# Minibinder design review: Immunity protein 26

The target is Immunity protein 26.

Target sequence: MKKIIVYPGEIFCIPLFMPKDDWDLKMKLSDEDLDKEFAFGRVIETSSSVLVEIFKKIGSAKTSIDEIVNSGILFSPLLIFWDGVVKKRWRIIGKTENYDKYKHSNYDKLKMIFGVGEDFRLRHFSTKKETPITREEFNGYQFSIVWFPIDLENRILKAIE

Starting binder sequence: MEKYYVKFLKSGGKIYAAVKDENGMLVDTLEVKEGLKEELAILLSEEEMEKAEKELKKFLKKV

Folding the sequences together gives this model.
């Protein structure tokens, strides 16, 4: 069993050219693929799942960290399974030096919708406080859905069309 | 008419139900454990639930 440790501030590349139906994550990234098209993310924090942000920059795996980070985020931060990196479909390519999630990732503004059925709560991540939220108030917030690598790749592809 | 379907996946030694809409977009991800059927029933019709149960049985035979 390979051990891959996840650190806040790490930046990873997400291939935009893999088969959309590879749910067993059998396709792996090779060195020959590094000149192809990638999206990029940064790890914000870890728990039972991984909180990441996805950047607007699309480019080769050799794209500089500064260019990636300065492009801004594609959509609000989200929770993912780390299986992409674990299965070598995705690759860690660098990190933000002296990463501080408040300074670099606007962590004090991060909110998500938690809940099932009709019992929804808006969680403010920095304070860990939750308040009830109605369906009329959902606009602009993400749900606390954990995204599998294939689903995230497909979401990115739709967002950049 | 079917609105949702479920794809099962394994991560970190646990099994998850990924609920997808008719366009293949992820709608929810739920851990496969006690209470899953009740959670899925919030979204899934009886026919969709029967299909999901068959898919889970097939998935479990592979693990």
């Amino acid at each position: 069993m390979k051990k891959i440790i996840v650190y806040p501030g790490e930046i990873f590349c997400i291939p935009l050219f893999m088969p959309k139906d590879d749910w067993d994550l059998k396709m792996k990234l090779s060195d020959e693929d590094l000149d192809k098209e990638f999206a990029f993310g940064r790890v914000i924090e870890t728990s039972s799942s991984v909180l990441v942000e996805i950047f607007k920059k699309i480019g080769s795996a050799k794209t500089s960290i500064d260019e990636i980070v300065n492009s801004g985020i594609l959509f609000s931060p989200l929770l993912i399974f780390w299986d992409g990196v674990v299965k070598k479909r995705w690759r860690i390519i660098g990190k933000t030096e002296n990463y501080d999630k408040y300074k670099h990732s606007n962590y004090d503004k991060l909110k998500m919708i938690f809940g099932v059925g009709e019992d929804f709560r808006l969680r403010h991540f920095s304070t860990k406080k939750e308040t009830p939220i109605t369906r009329e108030e959902f606009n602009g917030y993400q749900f606390s859905i954990v995204w599998f690598p294939i689903d995230l790749e497909n979401r990115i592809l739709k967002a950049i069309e | 008419m079917e609105k949702y379907y479920v794809k099962f996946l394994k991560s970190g030694g646990k099994i998850y139900a990924a609920v997808k809409d008719e366009n293949g977009m992820l709608v929810d991800t739920l851990e496969v454990k006690e209470g899953l059927k009740e959670e899925l029933a919030i979204l899934l019709s009886e026919e969709e639930m029967e299909k999901a149960e068959k898919e889970l049985k097939k998935f479990l035979k592979k693990v």

All structures and binding outcomes here are computed predictions, not measurements.

## G12D/N23Q

With G12D/N23Q, the binder ranks better than the starting design. Both substitutions lie in loops. Gly12 has no consistent partner, while Asp12 just reaches target Asp83, and Gln23 grazes target Lys158 much as Asn23 does. These faint contacts do not explain the gain. The pair carries forward as the best design so far.

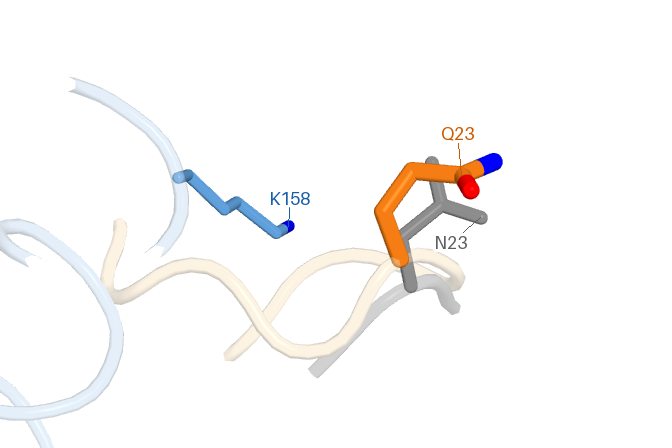
Binder N23Q near target Lys158, with the old side chain gray, the new one orange and the target blue. Each close-up shows one of several predicted models, with close polar atoms joined by dashes; the description keeps to bonds found in a majority of the models.

## M25K/T29I

Computed binding goes down sharply with M25K/T29I, and the pair is dropped. Beforehand, the binder's loop residue Met25 rests on target Trp147, and Thr29 in its third strand hydrogen-bonds to the backbone of target Val146. The candidate has no reliable placement on the target. Isoleucine lacks threonine's hydroxyl, so a lost hydrogen bond is plausible, although Lys25 may also contribute.

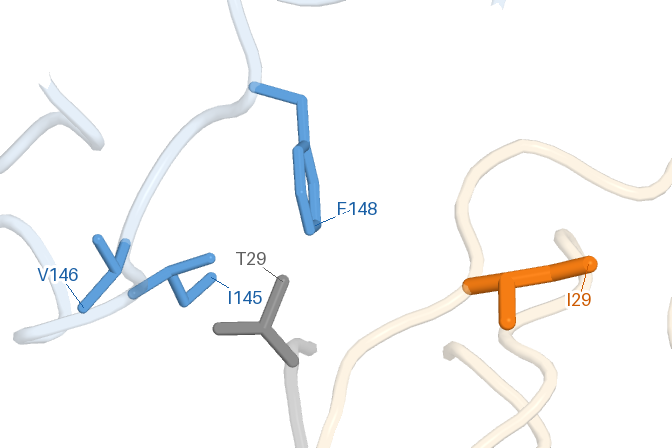
Binder T29I, overlaid on the earlier pose, with target Ile145, Val146 and Phe148.

## L9D/L26E

L9D/L26E ranks far worse than the best design so far. Binder Leu9, in the first strand, lies against target Trp23 and Phe148, while binder Leu26, in a loop, covers target Ile145 and Trp147. With acids at both positions, no convincing complex emerges. Burying carboxylates against these nonpolar side chains is probably too costly, and both leucines stay.

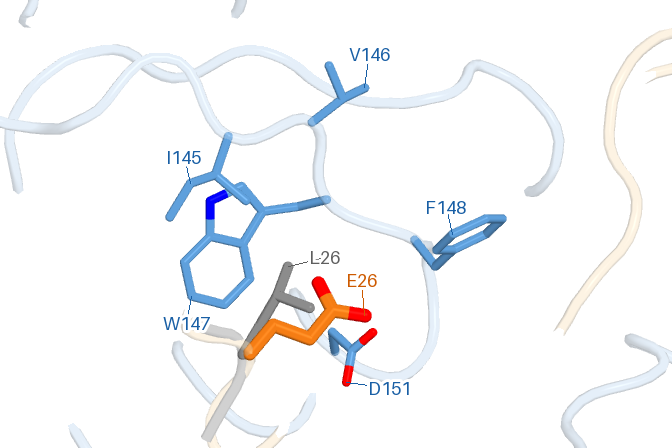
Binder L26E, overlaid on the earlier pose, with target Ile145, Trp147 and Asp151.

## K20N/L26R

The K20N/L26R candidate comes out far behind in the prediction. Lys20, in the binder's second strand, forms a salt bridge with target Asp151 and leans on target Trp23. Asparagine removes that charge and reach, while Arg26 brings a charge to leucine's hydrophobic site. Either could explain why the candidate's binding position is uncertain.

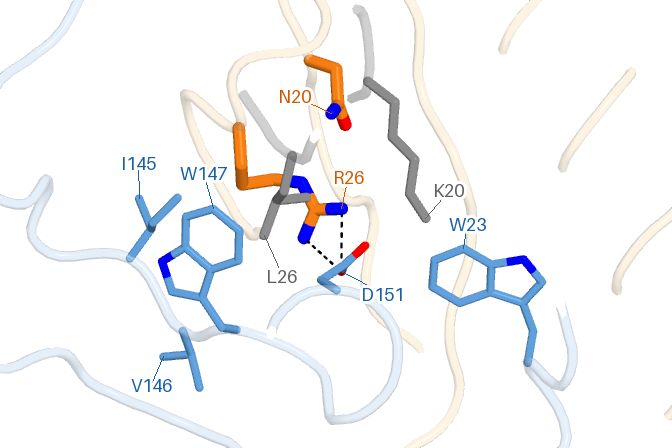
Binder K20N/L26R with target Trp23, Ile145, Trp147 and Asp151.

## Y16M

Y16M alone is expected to make a much weaker binder. Tyr16, in the second strand, sits against target Phe81. Methionine keeps that contact and also reaches target Phe148, so lost contacts do not explain the drop. The site may prefer a flat, rigid ring to a flexible chain. Tyr16 stays.

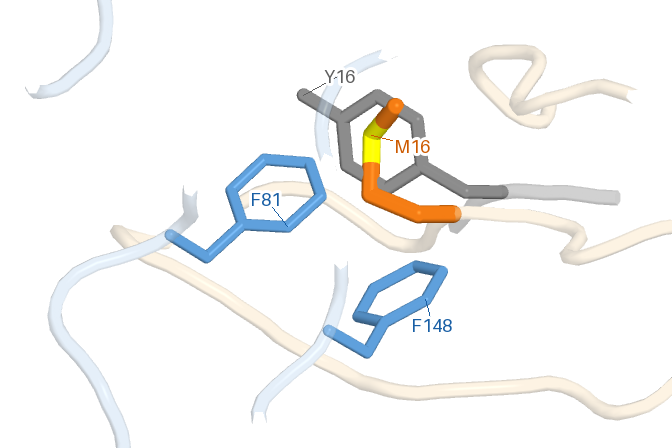
Binder Y16M with target Phe81 and Phe148.

## Q23N/M25F

Q23N/M25F ranks about level with the best design so far and is not adopted. In the binder's loop, Phe25 takes over methionine's contact with target Trp147, while Asn23 gives up a marginal approach to target Lys158. An aromatic ring appears acceptable at position 25, with no evident advantage in this pairing.

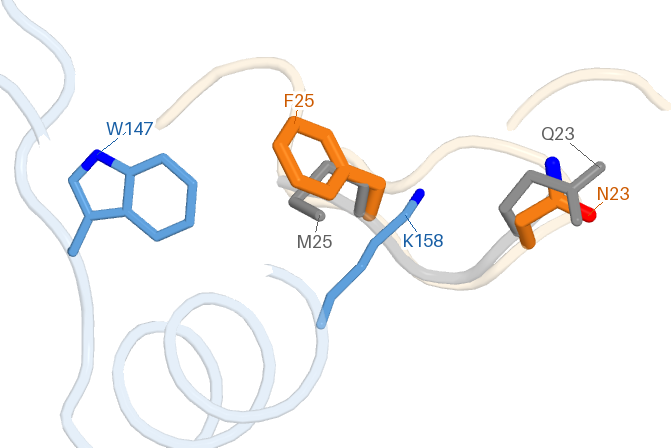
Binder Q23N/M25F with target Trp147 and Lys158.

## L9V/M25E

Computed binding is essentially unchanged by L9V/M25E, so neither substitution carries forward. Binder Val9 still meets target Trp23 and Phe148, suggesting that a smaller hydrophobic residue can serve. Binder Glu25 exchanges packing against target Trp147 for a salt bridge with target Lys158. Each substitution may be neutral, or their effects may cancel.

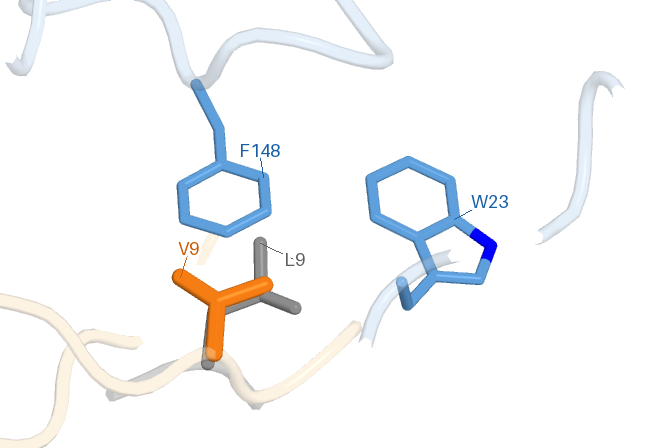
Binder L9V with target Trp23 and Phe148.

## L26Y

On its own, L26Y ranks far worse. Binder Leu26 fits against target Ile145 and Trp147, whereas the tyrosine candidate cannot be placed with confidence. A longer, rigid ring with a polar tip probably does not fit the space that leucine fills. This isolates position 26 as sensitive, and leucine is retained.

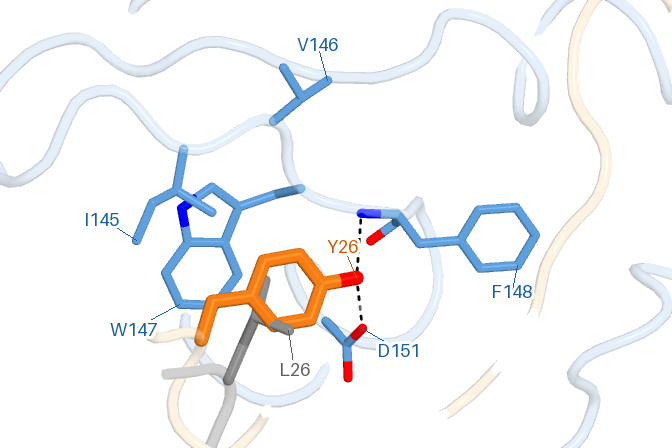
Binder L26Y with target Ile145, Trp147 and Asp151.

## L9K/D12K

L9K/D12K comes out behind in the prediction and is set aside. Binder Lys9 preserves the packing against target Trp23 and Phe148 and adds a hydrogen bond to the Trp23 backbone. Binder Phe8 gains a backbone hydrogen bond to that tryptophan, and binder Ala18 now meets both rings.

Against this, binder Lys12 lacks aspartate's slight contact with target Asp83, and binder Lys62 loses its salt bridge to target Asp24. Those losses, or the cost of a charge in a nonpolar site, may outweigh the added contacts.

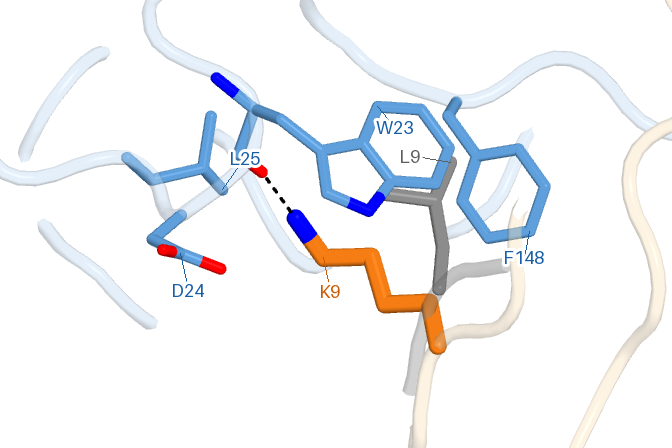
Binder L9K with target Trp23, Asp24, Leu25 and Phe148.

## K10G

K10G sends computed binding steeply down. Binder Lys10 only brushes target Asp83 and Phe148, yet the glycine candidate has no dependable bound arrangement. Such light contacts hardly account for this. Glycine favors strands poorly and may loosen the first strand, which presents Leu9 to the target. Lys10 stays.

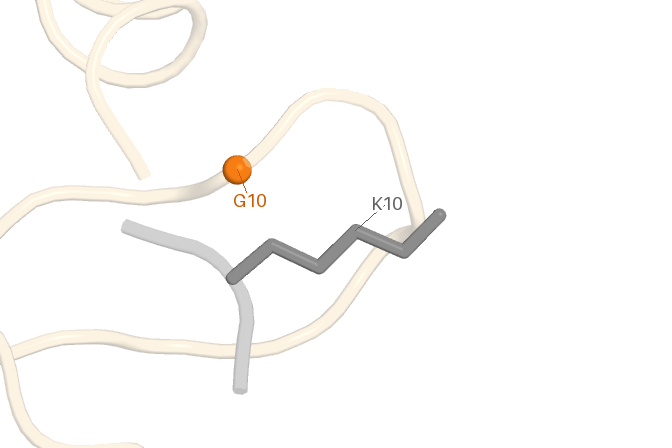
Binder K10G, overlaid on the earlier pose, with no target residue near enough to draw.

## K7E/V27I

A much weaker binder is expected from K7E/V27I. In the first strand, Lys7 lies along target Trp23, which Glu7 scarcely reaches. In the third, Ile27 is as peripheral to target Ile145 as Val27. The salt bridge from binder Lys62 to target Asp24 also disappears. K7E is the likelier cause, since an aromatic face generally suits lysine better than glutamate, but it is not tested alone.

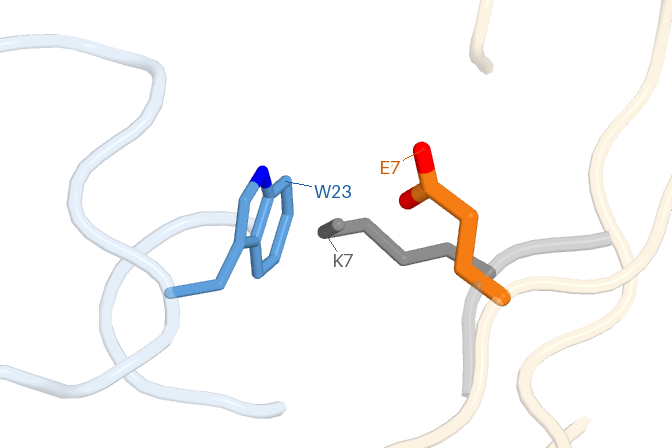
Binder K7E with target Trp23.

## L9Q/K10R

L9Q/K10R falls far behind the best design so far in the prediction, and its modelled complex is unreliable. Gln9 puts a polar amide where leucine meets target Trp23 and Phe148, while Arg10 conserves a peripheral charge. Polarity at position 9 may matter, but the earlier Lys9 candidate keeps its packing, so polarity alone is an incomplete explanation.

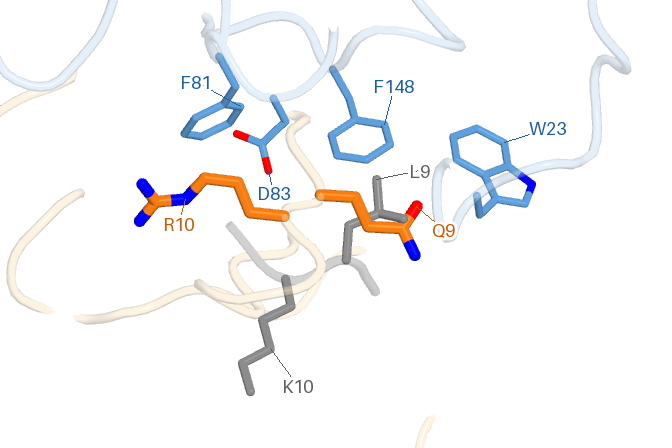
Binder L9Q/K10R with target Trp23, Phe81, Asp83 and Phe148.

## K20Y/L26Q

The K20Y/L26Q candidate ranks far worse and is discarded. Binder Tyr20 still touches target Trp23 but replaces the salt bridge to target Asp151 with packing and a hydrogen bond. Binder Gln26 lies against target Ile145, Trp147 and Asp151 and hydrogen-bonds to the target's Val146 backbone. The new bonds apparently fail to compensate for giving up a charge pair and a hydrophobic side chain.

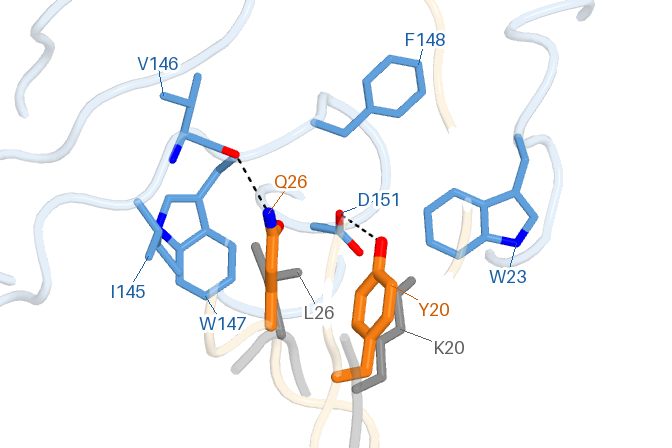
Binder K20Y/L26Q with target Trp23, Ile145, Val146, Trp147 and Asp151.

## A18R

Computed binding goes up with A18R, and this candidate becomes the best design so far. Ala18, in the second strand, makes no lasting contact. Arginine reaches across to target Phe148 and Ile150 and forms a salt bridge with target Asp151. Its long chain and charged tip seem well matched to a nonpolar patch beside an acid.

The binder also shifts. Its Leu9, Ser11 and Met25 gain contacts with target Leu25, Phe148 and Arg155, respectively. Its Lys7 and Ser11 no longer pack against target Trp23 and Phe81, and its Lys62 loses the bridge to target Asp24. Some of the gain may come from this repositioning.

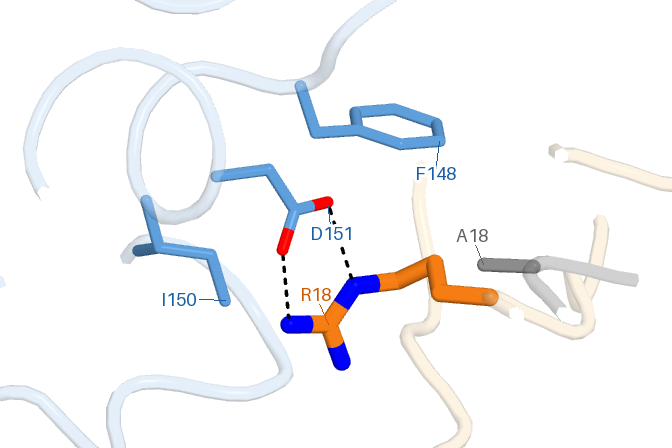
Binder A18R with target Phe148, Ile150 and Asp151.

## K20R/K62L

K20R/K62L is expected to bind much more weakly than the Arg18 design it is built on. Binder Arg20 only skims target Asp151 and Asn154, losing lysine's salt bridge despite having the same charge. In the second helix, Leu62 loses lysine's contact with target Trp23, and binder Arg18 also leaves target Ile150. Geometry may matter as well as charge at position 20, though the substitutions cannot be separated.

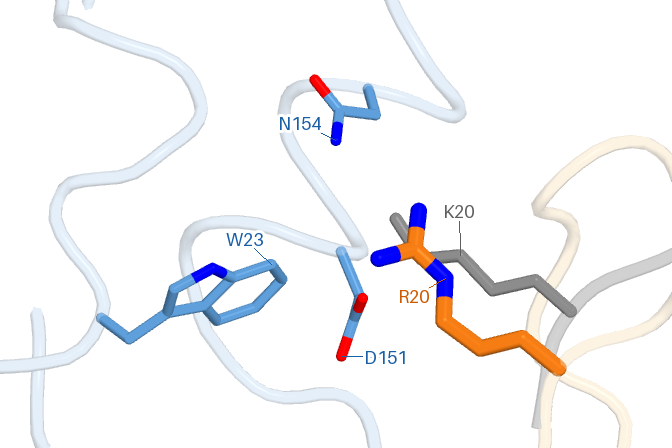
Binder K20R with target Trp23, Asp151 and Asn154.

## Q23P

With Q23P, the candidate ranks far worse. In the best design so far, binder Gln23 makes a backbone hydrogen bond to target Lys158. With proline, no trustworthy binding position is found. Proline restricts the backbone and lacks an amide hydrogen, so it may distort the loop that also carries Met25 and Leu26.

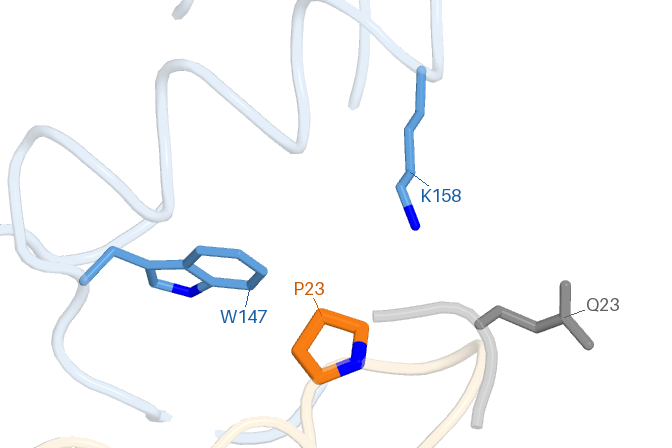
Binder Q23P, overlaid on the earlier pose, with target Trp147 and Lys158.

## R18K/G24A

R18K/G24A brings a large fall in computed binding and leaves the binder's placement uncertain. Lysine may not reproduce the reach of binder Arg18 across target Phe148, Ile150 and Asp151. Binder Gly24 makes a backbone hydrogen bond to target Asn154, possibly from a loop shape that alanine disfavors. Either substitution could be responsible, and neither is kept.

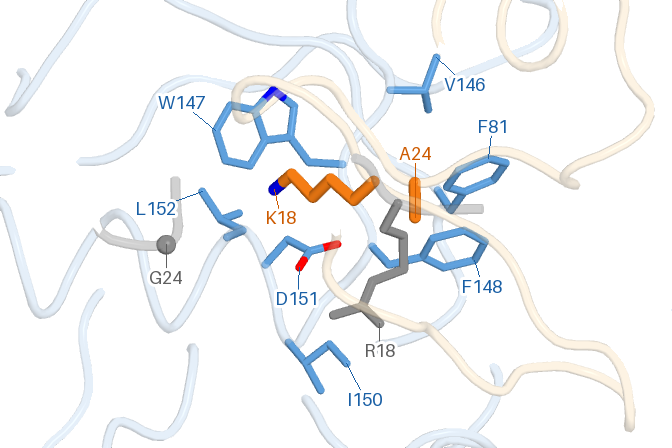
Binder R18K/G24A, overlaid on the earlier pose, with target Phe148, Ile150 and Asp151.

## F59Q/V63I

The prediction puts F59Q/V63I far behind. Phe59, in the binder's second helix, and Val63, at its end, both touch target Trp23, and neither replacement does so consistently. Binder Lys62 also leaves that tryptophan, and binder Arg18 leaves target Ile150. The cause could be lost packing or a disturbed helix once the large hydrophobic ring is gone.

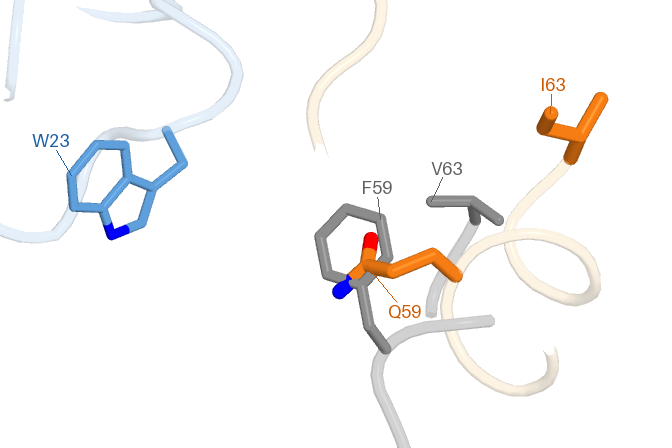
Binder F59Q/V63I with target Trp23.

## Q23N/V63I

Q23N/V63I ranks better than the best design so far and is kept. Binder Asn23 preserves the backbone hydrogen bond to target Lys158, while binder Met25 gains contact with that lysine and binder Ser11 regains target Phe81. Binder positions 59, 62 and 63 all lose contact with target Trp23.

Those contacts therefore look dispensable, and the previous candidate's drop more likely reflects another effect of F59Q. Neither substitution here can be credited alone.

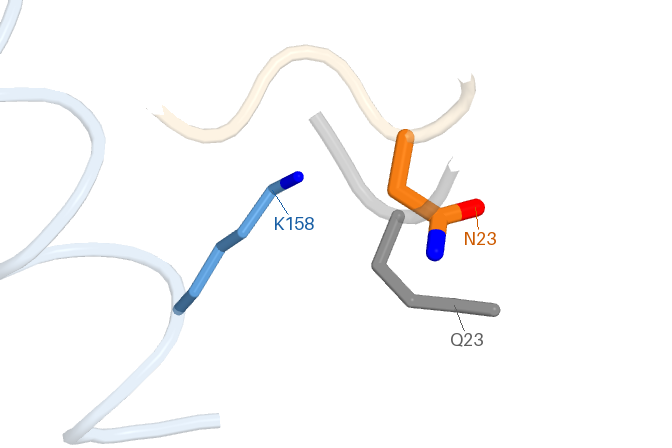
Binder Q23N with target Lys158.

## G12D/A18R/V63I

The last candidate is the best overall and ranks far better than the start, with a confidently predicted interface. It carries G12D/A18R/V63I, position 23 having returned to asparagine.

Final binder sequence: MEKYYVKFLKSDGKIYARVKDENGMLVDTLEVKEGLKEELAILLSEEEMEKAEKELKKFLKKI

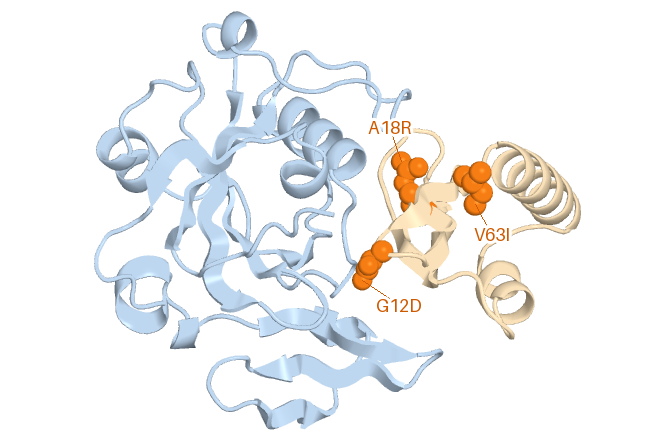
The final complex, with the target pale blue, the binder pale orange and the G12D/A18R/V63I side chains as orange spheres.

## What this target wants from a binder

The predictions favor well-fitted hydrophobic cover for the target's aromatic surface. Binder Leu26 meets target Ile145 and Trp147, and every candidate replacing it ranks far worse. Binder Tyr16 covers target Phe81 and Phe148, where methionine is a poor substitute. Binder position 9, against target Trp23 and Phe148, favors leucine and appears to tolerate valine.

Beside this patch, the favored design pairs binder Arg18 and Lys20 with target Asp151. A18R is the only gain traced to a single substitution. Small hydroxyl residues complete the interface, with binder Ser11 hydrogen-bonding to target Asp83 and binder Thr29 to the backbone of target Val146.

In the binder's loop, the predictions favor asparagine or glutamine at 23 and glycine at 24, which make backbone hydrogen bonds to target Lys158 and Asn154, respectively. Binder position 25 looks more permissive, accepting phenylalanine or glutamate in paired substitutions.

The predictions argue against glycine at binder position 10, proline at 23 and tyrosine at 26. Less directly, paired substitutions warn against polar residues at 9, 26 or 59, and against assuming that lysine and arginine are interchangeable at 18 and 20. Added contacts alone do not ensure better computed binding, as side-chain fit and backbone shape appear to matter more.